# Side-chain substitutions in a minibinder against a DUF3861 protein

The target is a DUF3861 domain-containing protein from Bacteroidota.

Target sequence: MAKRTNIYRLTLEQLELASGKTVFQKPIEIDSDNYDDIFGIIEQVNKKNPFNNLGQLVQFAVSLKMFSEIIIKNHNYPFFEKLFPVFGSFMKGLKAALVQDNHS

Starting binder sequence: SEEIIVFLSANEDFTPRDYRKILSAVRKAKAKGRIVTVRALLLQKDEKTGEERVIFEASLEVTKEDTENELKQVAYRLLFSLN

Modelled complex:
């Protein structure tokens, strides 16, 4: 089953605790395949939607694509059935917004 | 290189029909028994001129070796892709 994908490495590192105590948590590292060019998406969205915060833009793009991959791979789990129509509508609207000159 | 093309409308909200159209094309692609590209095109009609334009495109290869579960995933990937 060797369809070509991008392969991404995600690292989650806890830099500070809300308590102010020392972080001892070892970083989590996972490799994830994804059909989308996430860096390209970040670049494209950054041109059209200035969140005032590049970090939020990156967080949005990465979380969106990582989440979508999970629901796709588990599409037969009944818990996700109600999500698919809503997510489909959201993605269709997002695609349209990304290719338009949109100032609202 | 053999292709099957599916057209979707950007001027209408998503419905399960969008998914069924793509899945039908994906199943047809598998049935051909060779490597077939399924290409989903999202068309937007210009309100002023009536002209339709492709605003988004996604494509994935389908082979005879893909299982039904994998075909369903391909259909969702084509719907959710942003490239």
């Amino acid at each position: 089953m060797a369809k070509r994908t991008n392969i991404y490495r995600l690292t989650l590192e806890q830099l500070e605790l809300a308590s102010g105590k020392t972080v001892f948590q070892k970083p989590i590292e996972i490799d994830s395949d994804n059909y989308d060019d996430i860096f390209g998406i970040i670049e494209q969205v950054n041109k059209k939607n200035p969140f005032n915060n590049l970090g939020q833009l990156v967080q949005f793009a990465v979380s969106l694509k990582m989440f979508s991959e999970i629901i796709i791979k588990n599409h037969n789990y009944p818990f996700f059935e109600k999500l698919f129509p809503v997510f489909g509508s959201f993605m269709k609207g997002l695609k349209a917004a990304l290719v338009q000159d949109n100032h609202s | 290189s053999e292709e099957i093309i599916v057209f979707l409308s950007a001027n209408e909200d998503f419905t399960p029909r969008d998914y069924r159209k793509i899945l039908s094309a994906v199943r047809k692609a598998k049935a051909k028994g060779r490597i077939v590209t399924v290409r989903a095109l999202l068309l937007q009609k210009d309100e002023k001129t009536g002209e339709e334009r492709v605003i988004f495109e996604a494509s994935l290869e389908v082979t005879k070796e893909d299982t039904e579960n994998e075909l369903k995933q391909v259909a969702y990937r084509l719907l959710f892709s942003l490239n």

All structures here are computed, and every binding outcome is a prediction from a modeled interface rather than a measurement.

## Design 1: E12N/N83F

With E12N/N83F, the binder likely ranks alongside the template (the best design so far, here the starting sequence). Loop residue Asn12 keeps the backbone hydrogen bond to target Lys92, which needs no particular side chain. At the binder's C-terminus, Phe83 trades a hydrogen bond to the backbone of target Asp37 for packing against Ile41, Gln44 and Leu98, perhaps an even exchange. The template stays.

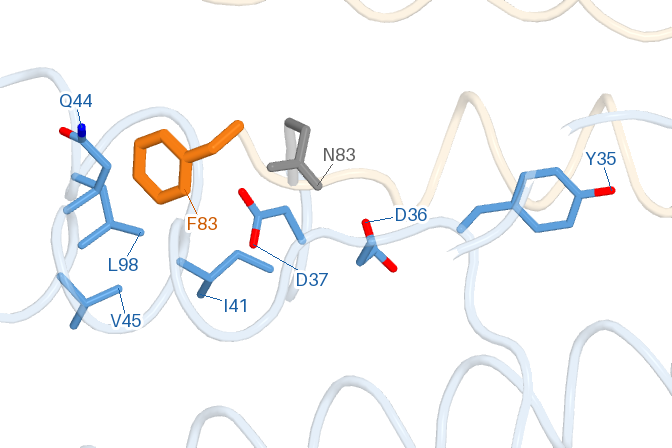
N83F near target Asp37, Ile41, Gln44 and Leu98, with the old side chain gray, the new one orange and target residues blue. These views use one predicted model apiece and draw its polar contacts as dashes; a bond that most other predictions lack is treated as absent in the text.

## Design 2: I55L/N69R/L78M/S81Q

In the I55L/N69R/L78M/S81Q variant, the binder's predicted hold on the target is weaker. Leu55, on the third strand, still meets target Ala96 but loses Val99. Arg69 hydrogen-bonds to the backbone of target Lys73 instead of to His75, and Gln81 gives up a bond to target Asp36. Met78 gains a backbone bond to target Lys95, apparently too little compensation. None of the substitutions is kept.

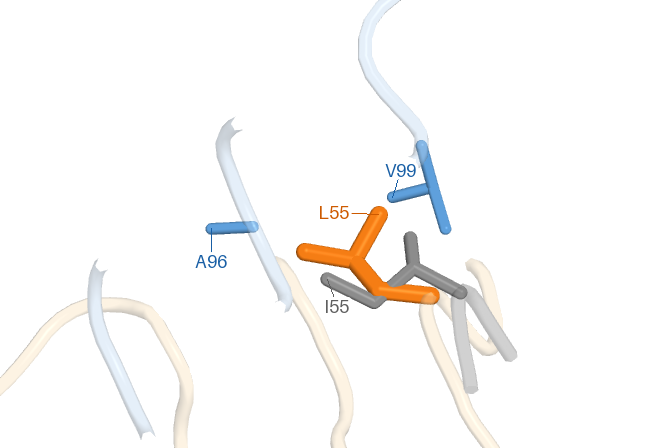
I55L beside target Ala96 and Val99.

## Design 3: F56Y/Q73M

Relative to the template, F56Y/Q73M seems to leave predicted complex formation unaffected. Tyr56 lies against target Lys95 as phenylalanine did. Met73, on the second helix, adds target His75 to its contact with Ile72, while binder Phe80 loses target Met91. These small shifts may cancel, and the template stands.

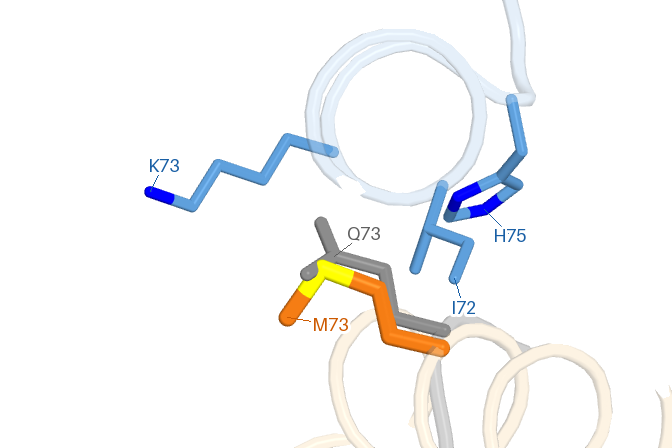
Q73M beside target Ile72, Lys73 and His75.

## Design 4: F14D/L42K/I55V/N83F

With F14D/L42K/I55V/N83F, the binder may well bind less avidly, according to the model. Asp14 abandons the packing of Phe14 on target Pro85, Gly88 and Ser89. Lys42 loses target Lys92 and Lys95, plausibly through charge repulsion, and the shorter Val55 no longer reaches Ala96 or Val99. Binder Ser9 and Glu12 also lose their backbone bonds to target Lys92. Phe83 packs around target Ile41 and Val45, but the design is set aside.

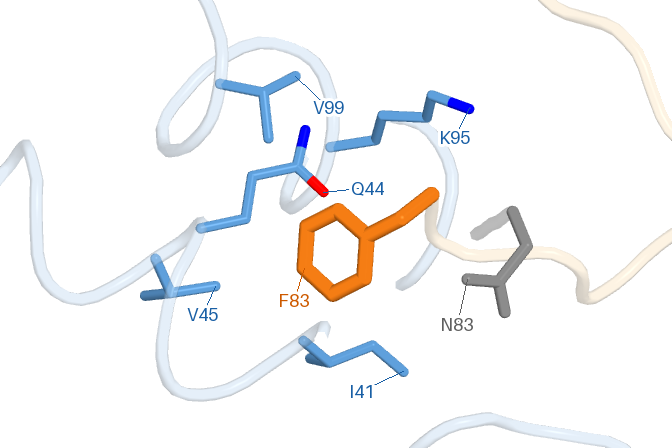
N83F near target Ile41, Gln44, Val45 and Val99, with the old binder superimposed on the new pose.

## Design 5: I55M/Y76S/R77L/F80L

The I55M/Y76S/R77L/F80L variant's predicted binding underperforms the template by a wide margin. The model cannot place this binder reliably, so only the old contacts are informative. In the template, Tyr76, Arg77 and Phe80 of the second helix converge on target Ile72, with both rings touching Phe84 and the arginine pairing with Glu69. Shrinking all three probably dismantles the interface core, although Met55 may contribute. The template is retained.

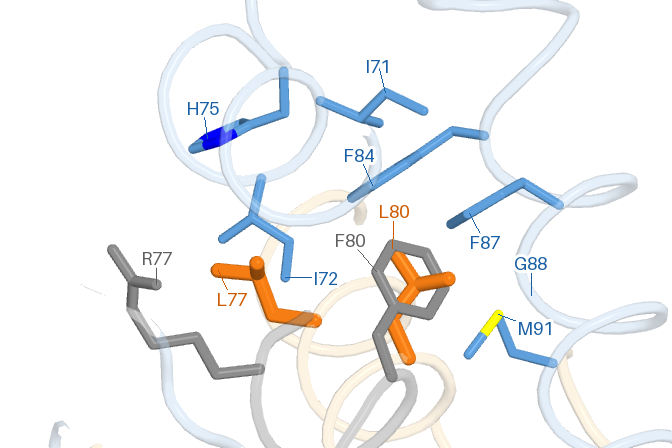
F80L and R77L near target Ile72, Phe84, Phe87 and Met91.

## Design 6: Q44N/F56D

With Q44N/F56D present, the binder's grip is expected to hold unchanged. Binder position 44, on the second strand, makes no lasting contact either way. Asp56 stays against target Lys95 and adds a salt bridge, while binder Phe80 and Leu82 lose target Met91. A ring at 56 thus appears dispensable, but the template remains.

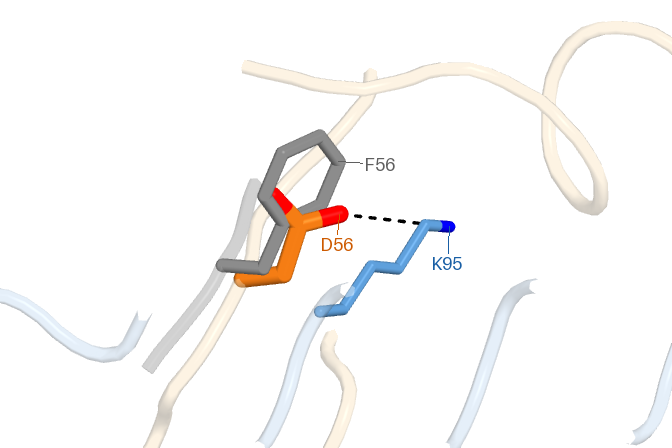
F56D beside target Lys95.

## Design 7: E12D/T15V

With E12D/T15V, the binder likely ranks above the template in predicted binding. Asp12 preserves the backbone bond to target Lys92. Thr15, on the first helix, had no stable contact, whereas Val15 takes over target Pro85, Gly88 and Ser89 from binder Phe14, and binder Pro16 joins it on Pro85. Exchanging a hydroxyl for a methyl plausibly suits this shallow surface, although valine is not tested alone. The pair is carried forward as the new template.

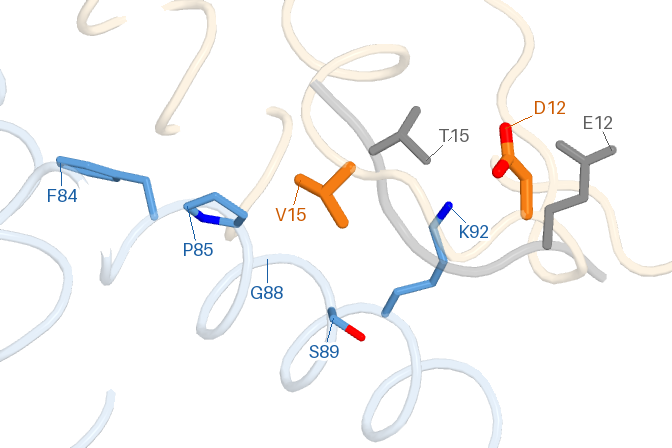
T15V and E12D near target Pro85, Gly88, Ser89 and Lys92.

## Design 8: F7P/P16D

In the F7P/P16D variant, the modeled hold on the target is unchanged. Binder position 7, on the first strand, stays clear of the target. Asp16 loses the proline's contact with target Pro85, and binder Asp12 moves its hydrogen bonding from target Lys92 to Ser89. Packing by Pro16 therefore seems expendable. Neither substitution is adopted.

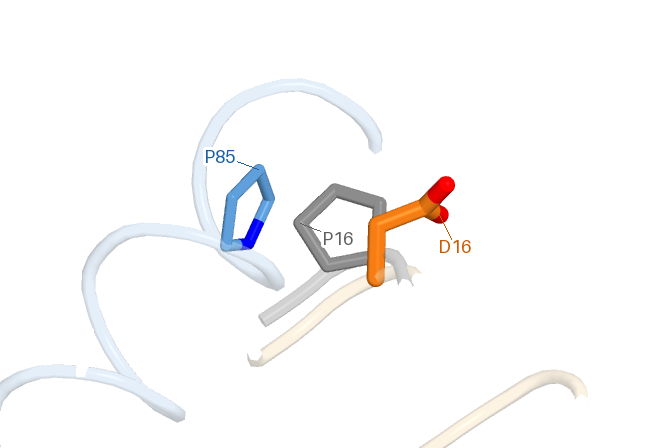
P16D beside target Pro85.

## Design 9: D12V/V15Y/L42W/F80W

Relative to the template, D12V/V15Y/L42W/F80W is predicted to disfavor complex formation. Val12 keeps the backbone bond to target Lys92, but Trp42 loses its packing on that lysine. Tyr15 shifts toward target Phe84, leaving Gly88 and Ser89. Trp80 retains most of the phenylalanine's partners, exchanging target Gly88 for Met91. The larger rings may fit less well, though no single one can be blamed. The template stays.

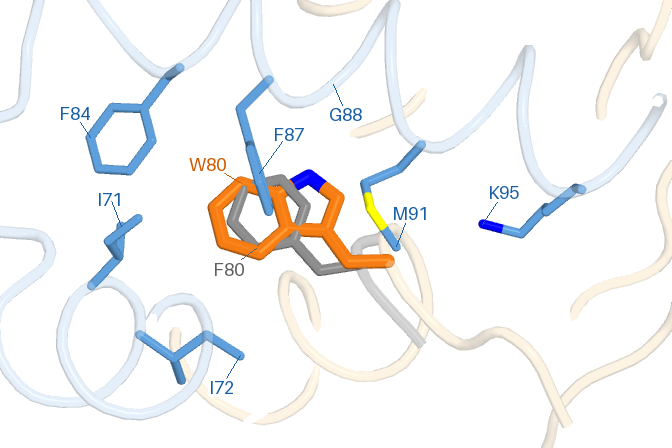
F80W among target Ile71, Ile72, Phe84, Phe87, Gly88 and Met91.

## Design 10: A10L/S81A

With A10L/S81A, the model suggests that the binder may well bind more avidly. Loop residue Ala10 only grazed target Lys92, whereas Leu10 packs on both Lys92 and Ala96. Ala81 forfeits the serine's hydrogen bonds to target Asp36 and Lys95, while neighboring Phe80 regains target Met91. Added nonpolar burial plausibly outweighs the lost polar contacts. Both substitutions enter the template.

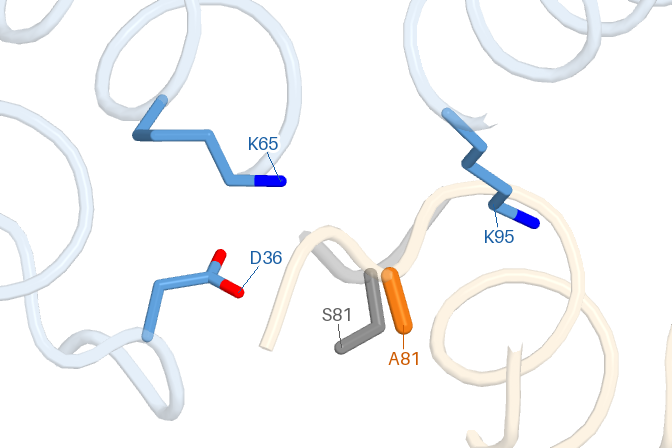
S81A near target Asp36, Lys65 and Lys95.

## Design 11: R34E/N83Q

The R34E/N83Q variant's computed binding parallels the template. The charge reversal at binder position 34 lies in a loop that does not engage the target. Gln83 keeps target Ile41 but drops the bond to the Asp37 backbone, suggesting that this bond contributes little. The template is unchanged.

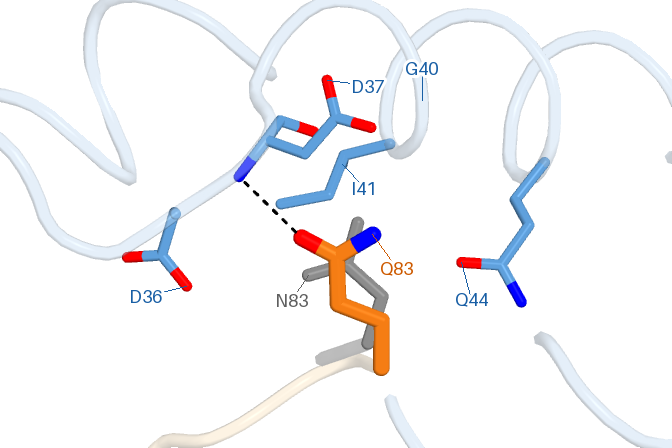
N83Q near target Asp37, Ile41 and Gln44.

## Design 12: L10I/D66N/R77Y/N83S

Provided L10I/D66N/R77Y/N83S is present, the binder's hold is expected to loosen greatly. Ile10 keeps the leucine's partners, and Ser83 adds hydrogen bonds to target Asp36. However, Asn66 loses the salt bridge to target Lys3, and binder Glu61 loses its backbone bond there. Tyr77 still packs on target Tyr35 and Ile72 but cannot form a salt bridge with Glu69. The missing charge pairs are the likeliest cause, and the design is discarded.

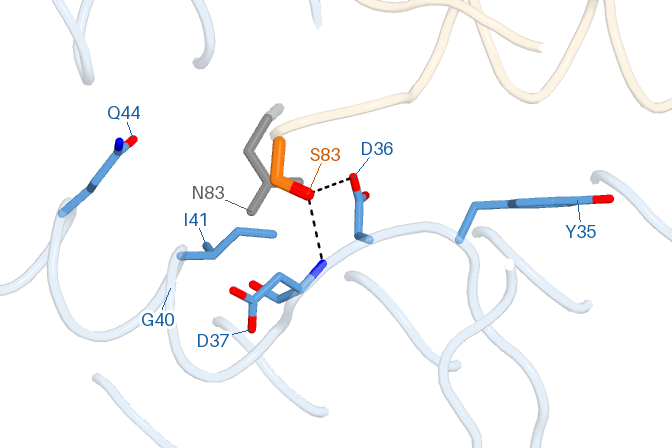
N83S near target Asp36, Asp37 and Ile41.

## Design 13: L42F/I55L/F80V/L82F

With L42F/I55L/F80V/L82F, the binder likely ranks below the template in predicted binding. Val80 loses target Ile71, Phe84, Gly88 and the backbone bond to Lys65, probably leaving the hydrophobic pocket underfilled. Phe42 loses target Lys92, and Leu55 moves from Ala96 to Gln100. Phe82, in the C-terminal loop, extends to target Val45 and Leu98 without rescuing the design, so the template stands.

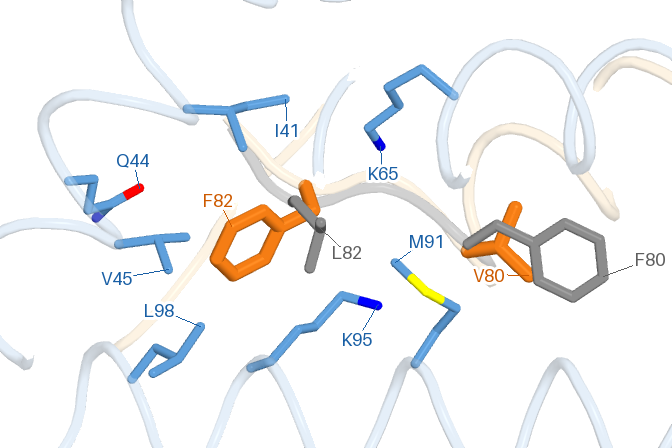
L82F and F80V near target Ile41, Val45, Lys65, Met91 and Leu98.

## Design 14: Q44E/E61Q/K72E/L78F

In the Q44E/E61Q/K72E/L78F variant, the predicted hold on the target is stronger. Glu72, on the second helix, keeps the lysine's packing on target His75 and adds a hydrogen bond, for which a carboxylate is a good acceptor. Gln61 retains the backbone bond to target Lys3, Glu44 has no persistent partner, and Phe78 only brushes target Lys95. Binder Ala81 gains a backbone bond to that lysine. The new bonds may explain the gain, and all four substitutions pass into the template.

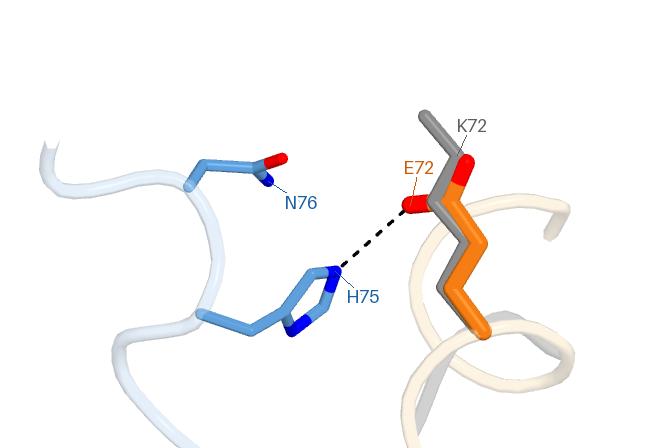
K72E beside target His75 and Asn76.

## Design 15: S9D/L42Y/V62P/L82V

Relative to the template, S9D/L42Y/V62P/L82V seems to disfavor complex formation in the model. Asp9 loses the backbone bond to target Lys92 despite its complementary charge. The shorter Val82 exchanges target Met91 for Leu98 and loses a backbone bond to target Gln44. Tyr42 preserves the leucine's contacts and Pro62 makes none, pointing tentatively to positions 9 and 82. The template is kept.

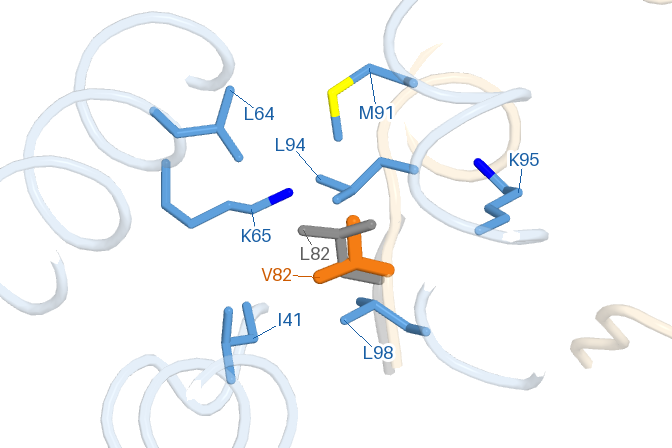
L82V near target Ile41, Met91, Leu94 and Leu98.

## Design 16: I55M/N83F

With I55M/N83F, the binder may well bind less avidly, as modeled. Met55 moves from target Ala96 to Val99. Phe83 leaves target Asp37 and Ile41 for Gln44 and Leu98, and binder Leu82 loses its backbone bond to target Gln44. Because N83F was tolerated in design 1, Met55 may be responsible, although the template has since changed. Neither is adopted.

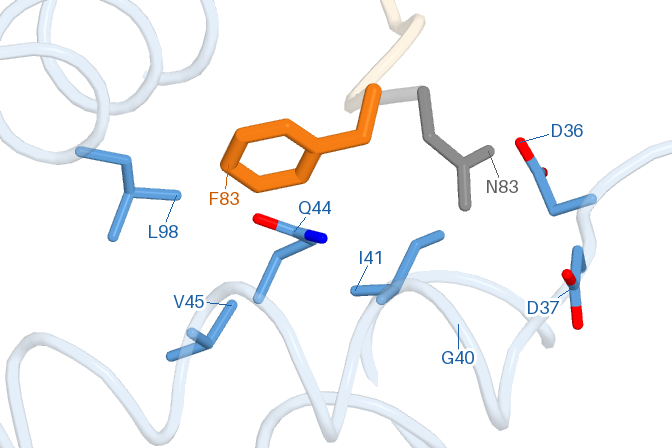
N83F near target Asp37, Ile41, Gln44 and Leu98.

## The resulting binder

Design 14 is the overall best, combining A10L/E12D/T15V/Q44E/E61Q/K72E/L78F/S81A. It has a confidently modeled interface and is predicted to bind far better than the starting design.

Final binder sequence: SEEIIVFLSLNDDFVPRDYRKILSAVRKAKAKGRIVTVRALLLEKDEKTGEERVIFEASLQVTKEDTENELEQVAYRFLFALN

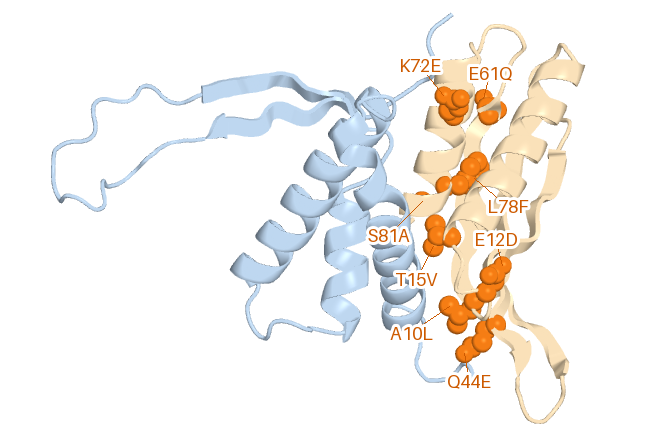
The whole final complex, with the target pale blue, the binder pale orange and side chains that differ from the start as orange spheres.

## What the target asks of a binder

The predictions favor a nonpolar core, with binder Phe80 among target Ile71, Ile72, Phe84, Phe87 and Met91, Tyr76 on target His75 and Phe84, and Leu82 against target Ile41, Met91 and Leu94. Around it they favor aliphatic side chains: binder Leu10, Leu42 and Ile55 along target Lys92, Lys95 and Ala96, and Val15 over target Pro85, Gly88 and Ser89. The preferred polar pairings are binder Arg77 with target Glu69, Asp66 with Lys3, and Glu72 with His75, together with backbone bonds to target Lys92 and Lys95. Binder positions 12, 56 and 83 appear more permissive.

The predictions disfavor resizing Phe80 or Leu82, removing the charge at 66 or 77, and replacing Leu42 or Ile55. Every design tests several substitutions together, so these preferences for individual positions remain inferences.